The binder covers an outer face of a bacterial TusA-related sulfurtransferase, reaching across several strands to a neighbouring loop and helix. This surface mixes exposed hydrophobic side chains with acidic groups and a few lysines. The binder is an antibody Fv, and residues are numbered sequentially along each chain rather than by an antibody scheme. All structures and binding outcomes here are predictions from modelling, not measurements.

Target: MAIHYLDMLGEICPHPLHMAQAKMDKLKSGDVLVIESDFSRSVRNLLAWADKQGYKFDVEEVEKGIWQVKITKC

Starting design: VH: QVQLQETGGGLVQPGGSMKISCVTSGFTYKYRPMSWVRQSPGKGLEWVAEIIKFINLITTYYAPSVKGRFTVSRDDSQNMVYLQMNNLRAEDTGIYYCAQKKSFKYGMEYWGQGTTVTVSS VL: DIVLTQTPLTLPVSPGQRATISCRASQSLDDFGNIYLNWYQQKPGQPPKLLVHAASKLASGVPARFSGSGSGTDFTLTIHPVEPEDFATYYCQQTTDYPLTFGGGTKLEIK

Backbone model:
């Protein structure tokens, strides 16, 4: 299990989903992508996308206005 | 304001063990990475270890020079990070800083004042 | 391991002048437009202080006379004009990949 990080602070649509997909395409099964974002719409879109892909995910607001999204590649 | 303070340094013989600690005060975010960085006159700054808490996952990383000998751990209820150092060598001598990163790939924004570890006969 | 090579080792400069410090990485520090190169200042008896993150973004409270630039493998910290309080040792650091590594340092000295 390798852990990869994607910094999305300050990123707004439409780039966040493309960045996440490109990163996930390079991961192996069981690898984890951790994303930090300060834009709640991007977080919602990432979760919907991860769900559609069948990826396991968790989300938490780790600081005021900052969310961590953890996506596991199945 | 985040403040970091290291304790537990001192003199130890080669092959010995020592545990050093870092306490955080001020407003602390449990998901921020915590690192140990050491400094000796001969080597400058050397990153030693890092502990990161993600959602439902705690991960540790080690420099090759200490892997297998050092263990980083945390106790969030006490706002503490620890570095257990075993099988110490003369080259482990230095000032040990704890540092906090804002995020996984960010620079080390907050630093403690350091604690001195001396490995000598 | 990513090796960072700083030049020069020692940089004599007079107050009011420009100081330029170089950091070269053994492999690219870019990832999707993010650059994982940091700069620190350290004065004797003190811990390091973060000056620049992401190659070019000043840390909070850092004066505008400091600037960082570069991408890929070649990075520069510039101080202009140099002030008396700027005489210190400067380190670059990469956070692209583990192990995290620092450059060897550049000592900025009064000329």
């Amino acid at each position: 299990m390798a852990i990869h990080y994607l910094d999305m602070l300050g990123e707004i649509c439409p780039h966040p989903l493309h960045m996440a997909q490109a990163k996930m395409d390079k991961l192996k099964s069981g690898d984890v992508l951790v994303i930090e974002s300060d834009f709640s719409r991007s977080v919602r879109n990432l979760l919907a996308w991860a769900d559609k892909q069948g990826y396991k995910f968790d989300v938490e607001e780790v600081e005021k206005g900052i969310w961590q999204v953890k996506i596991t590649k199945c | 304001q985040v403040q970091l303070q290291e304790t537990g340094g001192g003199l130890v013989q080669p092959g010995g063990s020592m545990k050093i600690s870092c306490v955080t005060s001020g407003f602390t975010y449990k998901y921020r990475p915590m690192s140990w960085v050491r400094q000796s006159p001969g080597k400058g700054l050397e990153w030693v270890a890092e502990i990161i808490k993600f959602i439902n996952l705690i991960t540790t990383y080690y420099a090759p020079s200490v892997k297998g000998r050092f263990t980083v751990s945390r106790d969030d209820s006490q706002n503490m990070v620890y570095l257990q150092m075993n099988n110490l060598r003369a080259e482990d001598t230095g000032i040990y800083y704890c540092a906090q990163k804002k995020s996984f790939k960010y620079g080390m924004e907050y630093w403690g004042q350091g604690t001195t570890v001396t490995v000598s006969s | 391991d990513i090796v960072l090579t700083q030049t020069p080792l020692t940089l004599p400069v007079s107050p009011g002048q420009r100081a330029t410090i170089s950091c070269r990485a053994s492999q690219s520090l870019d990832d999707f437009g993010n650059i994982y190169l940091n700069w620190y200042q350290q004065k004797p008896g003190q811990p390091p202080k973060l000056l620049v993150h992401a190659a070019s973004k000043l840390a909070s409270g850092v004066p505008a006379r400091f600037s960082g630039s570069g991408s890929g493998t070649d990075f520069t910290l510039t101080i202009h004009p140099v002030e008396p309080e700027d005489f210190a040792t400067y380190y670059c650091q990469q956070t692209t990949d583990y192990p995290l590594t620092f450059g060897g340092g550049t000592k900025l000295e009064i000329k």

Each round makes swaps in the running best, which is initially the starting design.

## Round 1: CDR-H1 and CDR-L1

Problem: What happens with heavy-chain Y31I/R32L and light-chain D31E?

Solution: Predicted binding is greatly reduced, and no reliable pose emerges. Beforehand, heavy-chain Tyr31 hydrogen-bonds to target Glu60, heavy-chain Arg32 forms a salt bridge with target Glu63, and light-chain Asp31 pairs with target Lys23. Glutamate keeps aspartate's charge, but isoleucine and leucine offer carboxylates no polar partner, a plausible cause of the loss.

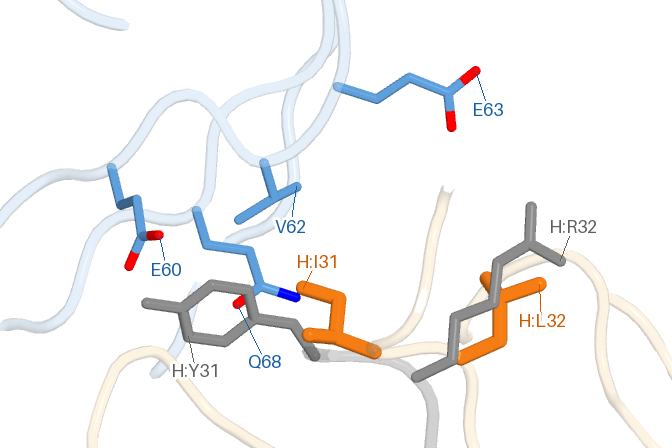
Heavy-chain Y31I/R32L near target Glu60, Val62 and Glu63, with old side chains gray, new ones orange and target residues blue. In every panel, a dashed line is a polar contact in that particular model; some don't hold up in repeat predictions, and the text doesn't count them.

## Round 2: CDR-H1 and CDR-H2

Problem: How does heavy-chain R32Y/F54R/L57V fare?

Solution: It is a far poorer predicted binder, with no dependable placement. The swaps remove the charge facing target Glu63, shorten a leucine resting on target Met1 and Ile3, and replace the ring covering target Ile3 and Val34 with arginine. A charge probably suits that hydrophobic patch badly, though the effects cannot be separated.

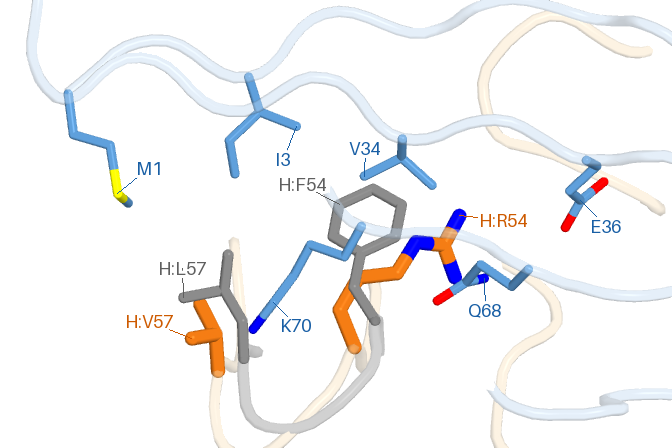
Heavy-chain F54R/L57V, laid onto the earlier design's pose, near target Met1, Ile3 and Val34.

## Round 3: Aromatic positions

Problem: What follows from heavy-chain Y31P/F104R with light-chain F32G?

Solution: The combination is predicted to diminish binding, and its pose is uncertain. It removes rings that lie against the target: heavy-chain Tyr31 on Glu60 and Val62, heavy-chain Phe104 on Tyr5, and light-chain Phe32 on Ala22 and Lys23. Losing those broad surfaces may explain the result.

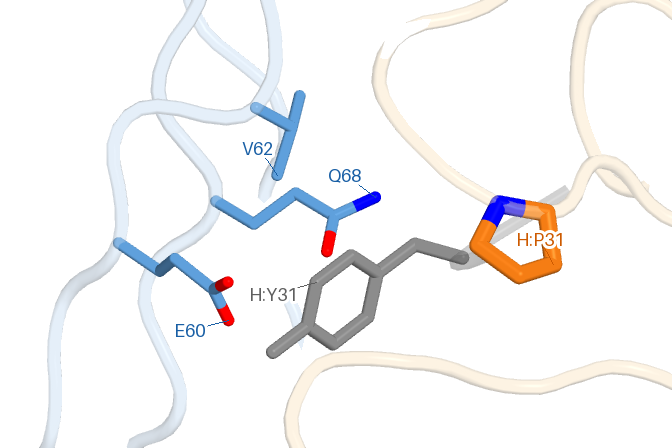
Heavy-chain Y31P beside target Glu60, Val62 and Gln68.

## Round 4: CDR-H1, CDR-H3 and CDR-L1

Problem: How does the calculation judge heavy-chain Y29F/K105S with light-chain F32G?

Solution: This set is disfavored. Heavy-chain Ser105 keeps lysine's contact with target Tyr5 and adds a hydrogen bond to target Asp7. However, heavy-chain Phe29 loses tyrosine's contact with target Glu63, and light-chain Gly32 leaves the target helix uncovered. The lost packing seems to outweigh the new bond.

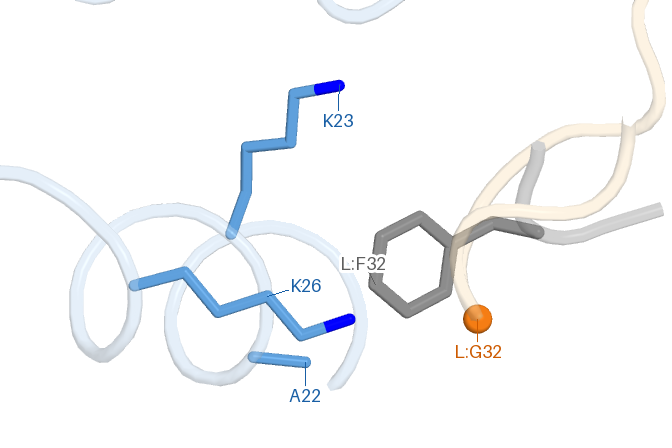
Light-chain F32G beside target Ala22, Lys23 and Lys26.

## Round 5: Light-chain position 34

Problem: What does light-chain N34K do in CDR-L1?

Solution: It is predicted to boost binding and gives the new running best. Asparagine hydrogen-bonds to the backbone of target Asp7. Lysine forms salt bridges with target Asp7 and Glu11 and hydrogen-bonds to the backbone of target Leu9. The gain belongs to this lone swap, probably because a long, positive side chain complements an acidic patch.

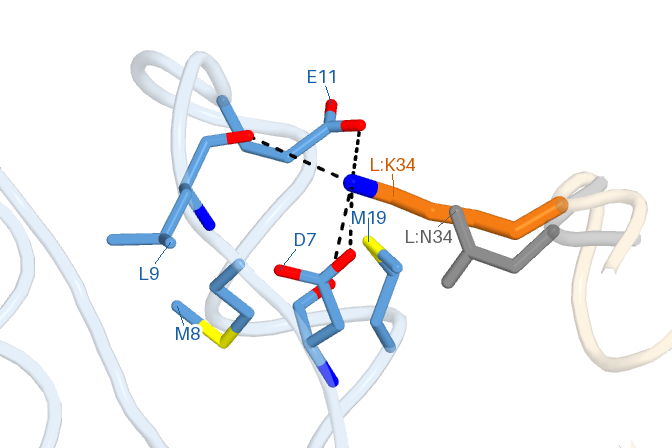
Light-chain N34K near target Asp7, Leu9 and Glu11.

## Round 6: Neighbours in CDR-H1

Problem: With light-chain Lys34 in place, what is the effect of heavy-chain Y31D/R32I?

Solution: The pair is predicted to be very harmful. Heavy-chain Asp31 puts a negative charge near target Glu60, where tyrosine made a hydrogen bond, and Ile32 gives up the salt bridge to target Glu63. Heavy-chain Ile55 also loses its backbone hydrogen bonds. Repulsion and lost attraction likely act together.

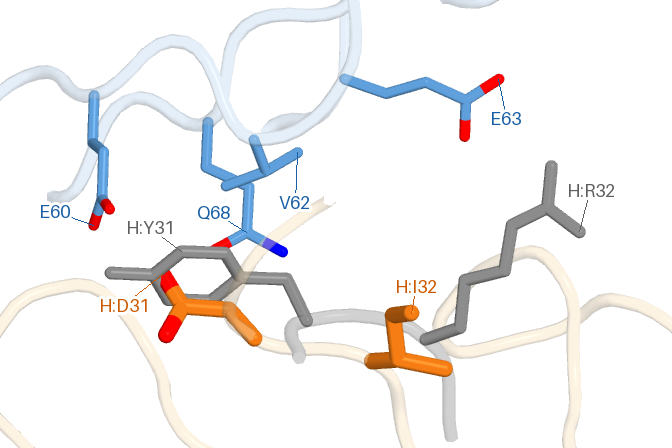
Heavy-chain Y31D/R32I near target Glu60, Val62 and Glu63.

## Round 7: CDR-H2 and CDR-L1

Problem: Where does heavy-chain T59S with light-chain F32Q/K34W lead?

Solution: Predicted binding is sharply reduced, and the model cannot settle on a pose. Tryptophan cannot reproduce lysine's salt bridges to target Asp7 and Glu11. Glutamine replaces the ring on the target helix, and serine trims the threonine touching target Ile3. Any of these could contribute.

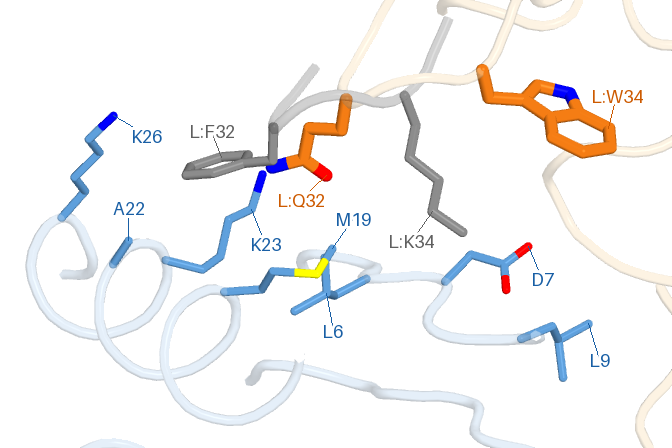
Light-chain F32Q/K34W near target Asp7, Leu9, Ala22 and Lys23.

## Round 8: Heavy-chain positions 29 and 57

Problem: How does heavy-chain Y29H/L57D, in CDR-H1 and CDR-H2, compare?

Solution: It is a better predicted binder and becomes the running best. Heavy-chain His29 retains tyrosine's packing on target Val62 and Glu63 and adds a hydrogen bond to Glu63. Heavy-chain Asp57 gives up leucine's packing on target Met1 and Ile3, only grazing Met1 and Lys70. Meanwhile, heavy-chain Phe54 and Ile55 settle against target Lys70. The histidine's bond is an appealing explanation, but neither swap is tested alone.

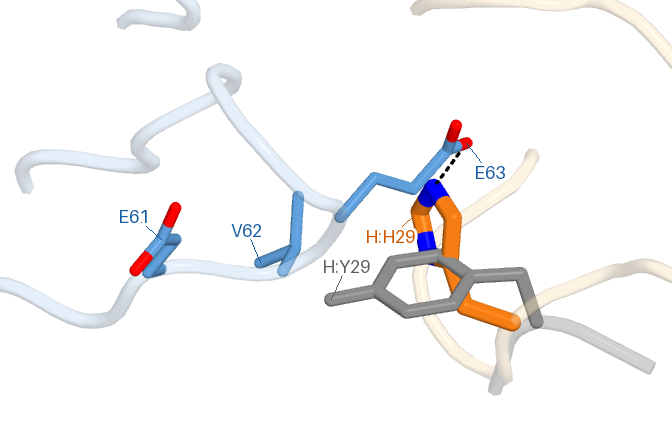
Heavy-chain Y29H beside target Glu61, Val62 and Glu63.

## Round 9: Heavy-chain positions 29 and 31

Problem: What comes of heavy-chain H29Y/Y31N?

Solution: The calculation disfavors it. Heavy-chain Tyr29 makes no lasting contact where histidine bonded to target Glu63. Heavy-chain Asn31 hydrogen-bonds to target Glu60 and Gln68 but lacks tyrosine's packing on them, and heavy-chain Ile55 loses its backbone bond to target Lys70. New salt bridges elsewhere apparently do not compensate.

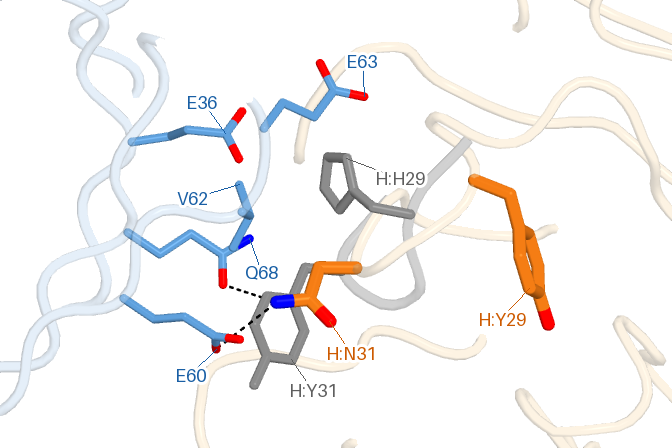
Heavy-chain H29Y/Y31N near target Glu60, Val62, Glu63 and Gln68.

## Round 10: Heavy-chain positions 27, 31 and 54

Problem: What does the model make of heavy-chain F27E/Y31N/F54I?

Solution: These swaps are predicted to diminish binding. Heavy-chain position 27 has no stable target contact before or after. Heavy-chain Ile54 stays on target Val34 but trades Ile3 and Lys70 for Tyr5. Heavy-chain Asn31 again bonds to target Glu60 and Gln68, while neighbouring Ile55 lets go of both. That loosening may matter, though no individual swap can be blamed.

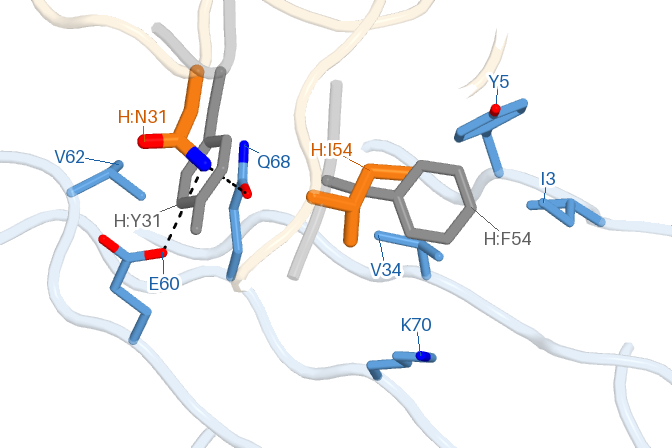
Heavy-chain Y31N/F54I near target Tyr5, Val34, Glu60 and Gln68.

## Round 11: CDR-H1 and CDR-H3

Problem: How does heavy-chain H29Y/Y31N/K102L perform?

Solution: It is a much poorer predicted binder. Heavy-chain Tyr29 packs on target Val62 and Glu63 without histidine's hydrogen bond, and heavy-chain Asn31 bonds to target Gln68 but no longer to Glu60. Heavy-chain Leu102 leaves target Leu9, where lysine rested, and just brushes Glu36. Fewer polar partners for an acidic surface may account for the drop.

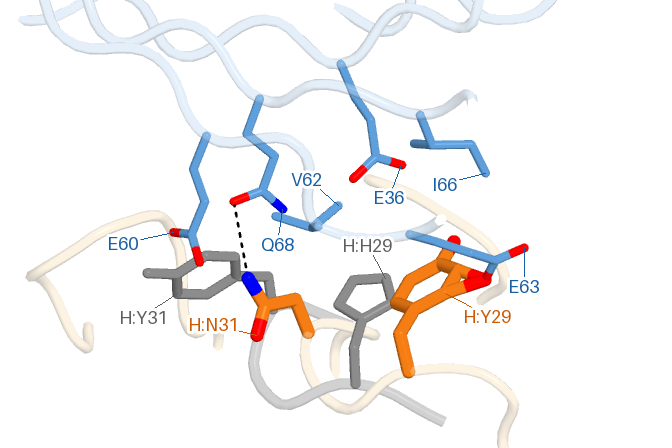
Heavy-chain H29Y/Y31N near target Glu60, Val62, Glu63 and Gln68.

## Round 12: A swap in each chain

Problem: What if heavy-chain H29Y and light-chain K34N restore the starting residues at those positions?

Solution: Predicted binding is strongly reduced. Heavy-chain Tyr29 touches target Val62 but loses Glu63, and light-chain Asn34 forfeits the salt bridge to target Glu11. Heavy-chain Asp57, the remaining difference from the start, evidently cannot sustain the earlier gains by itself.

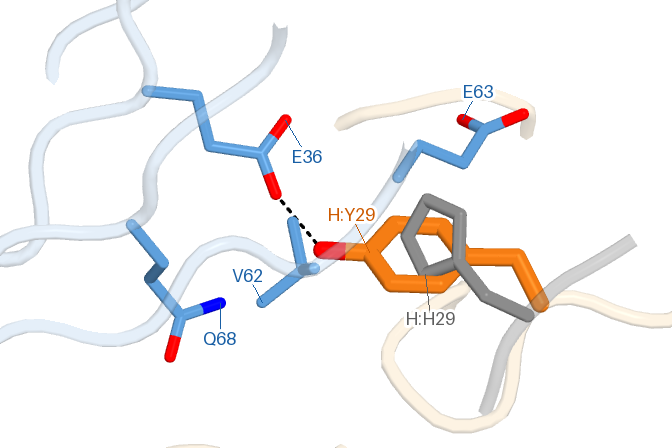
Heavy-chain H29Y near target Val62 and Glu63.

## Round 13: Heavy-chain position 55

Problem: What is the effect of heavy-chain I55Y in CDR-H2?

Solution: This single swap is predicted to be severely harmful. Isoleucine nestles among target Asp58, Val59, Glu60, Gln68 and Lys70, with backbone hydrogen bonds to Gln68 and Lys70. Tyrosine keeps only the packing on Asp58 and Glu60. Its bulk probably stops the loop from seating closely, showing how a side chain can control backbone bonding.

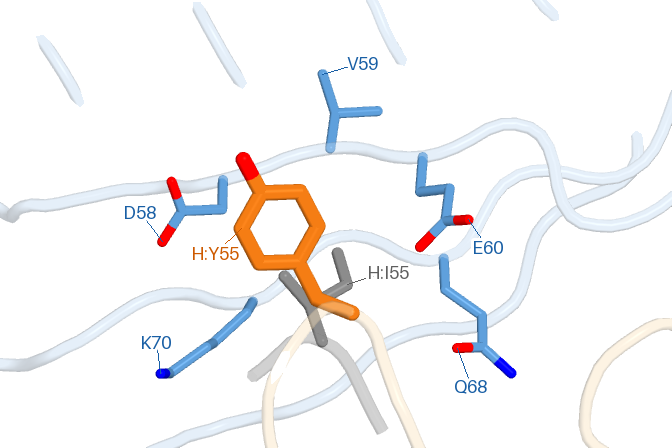
Heavy-chain I55Y near target Asp58, Val59, Glu60, Gln68 and Lys70.

## Round 14: Across the heavy-chain loops

Problem: How is heavy-chain R32Y/I52L/F104D received?

Solution: The calculation heavily disfavors it. Heavy-chain Tyr32 loses the salt bridge to target Glu63, and heavy-chain Leu52 slips off target Tyr5. Heavy-chain Phe104 spans target Tyr5, Val34, Ile35 and Glu36 and makes a backbone-mediated bond to Asp7, whereas aspartate retains only Tyr5. A small acid seems ill suited to a hydrophobic patch bordered by carboxylates.

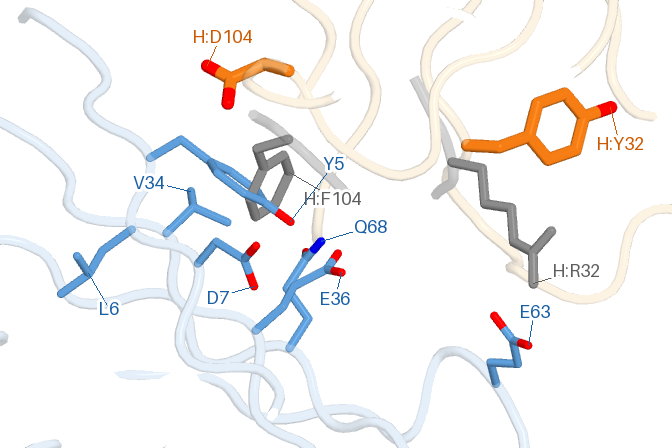
Heavy-chain R32Y/F104D near target Tyr5, Val34, Glu36 and Glu63.

## Round 15: CDR-H2, CDR-H3 and CDR-L1

Problem: What results from heavy-chain F54I/Y106G with light-chain D31E?

Solution: Predicted binding is improved, and these swaps enter the running best. Heavy-chain Ile54 keeps covering target Ile3 and Val34, exchanging Lys70 for Gln68. Light-chain Glu31 preserves the salt bridge to target Lys23. Heavy-chain Gly106 surrenders tyrosine's packing on target Asp7 and Leu9, while heavy-chain Phe104 gains a backbone hydrogen bond to target Glu36. Removing bulk might let CDR-H3 resettle, but the contacts do not clearly explain the gain. F54I and D31E both appeared in disfavored sets, so a combination's outcome need not apply to each member.

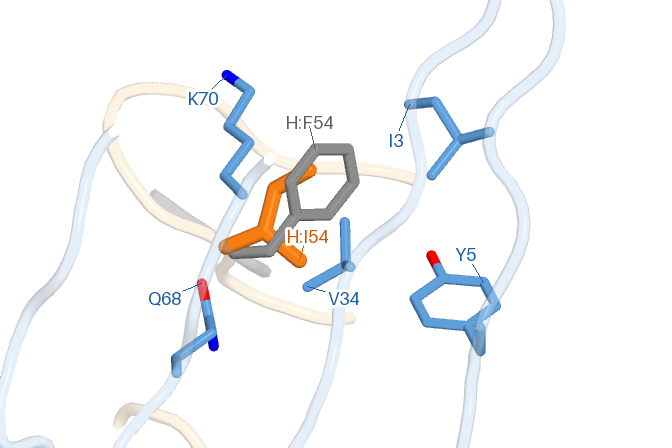
Heavy-chain F54I near target Ile3, Val34 and Gln68.

## The overall best

The round 15 design carries heavy-chain Y29H/F54I/L57D/Y106G and light-chain D31E/N34K. It is a far better predicted binder than the start, with a confidently modelled interface.

Final design: VH: QVQLQETGGGLVQPGGSMKISCVTSGFTHKYRPMSWVRQSPGKGLEWVAEIIKIINDITTYYAPSVKGRFTVSRDDSQNMVYLQMNNLRAEDTGIYYCAQKKSFKGGMEYWGQGTTVTVSS VL: DIVLTQTPLTLPVSPGQRATISCRASQSLDEFGKIYLNWYQQKPGQPPKLLVHAASKLASGVPARFSGSGSGTDFTLTIHPVEPEDFATYYCQQTTDYPLTFGGGTKLEIK

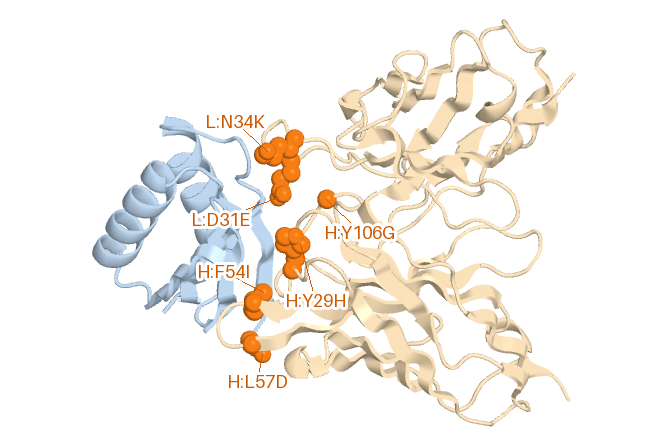
The whole final complex, with the target pale blue, the binder pale orange and side chains that differ from the start as orange spheres.

## What this target wants

The predictions favor positive or hydrogen-bonding side chains at the acidic edges. Light-chain Lys34, facing target Asp7 and Glu11, has the clearest support. Heavy-chain His29 and Arg32 meet target Glu63, and heavy-chain Tyr31 both packs on and bonds to target Glu60.

Across the strands, they favor well-fitting hydrophobic groups: heavy-chain Ile54 over target Ile3 and Val34, heavy-chain Ile52 and Phe104 around target Tyr5, and especially heavy-chain Ile55, whose backbone bonds to target Gln68 and Lys70. At the target helix, the favored design uses an aromatic ring at light-chain position 32 and an acid at light-chain position 31 opposite Lys23.

The calculations argue against a bulky ring at heavy-chain position 55. With less certainty, because the swaps came in groups, they also discourage an acid beside target Glu60, charges on the hydrophobic patch, and removal of heavy-chain Tyr31, heavy-chain Arg32 or light-chain Phe32.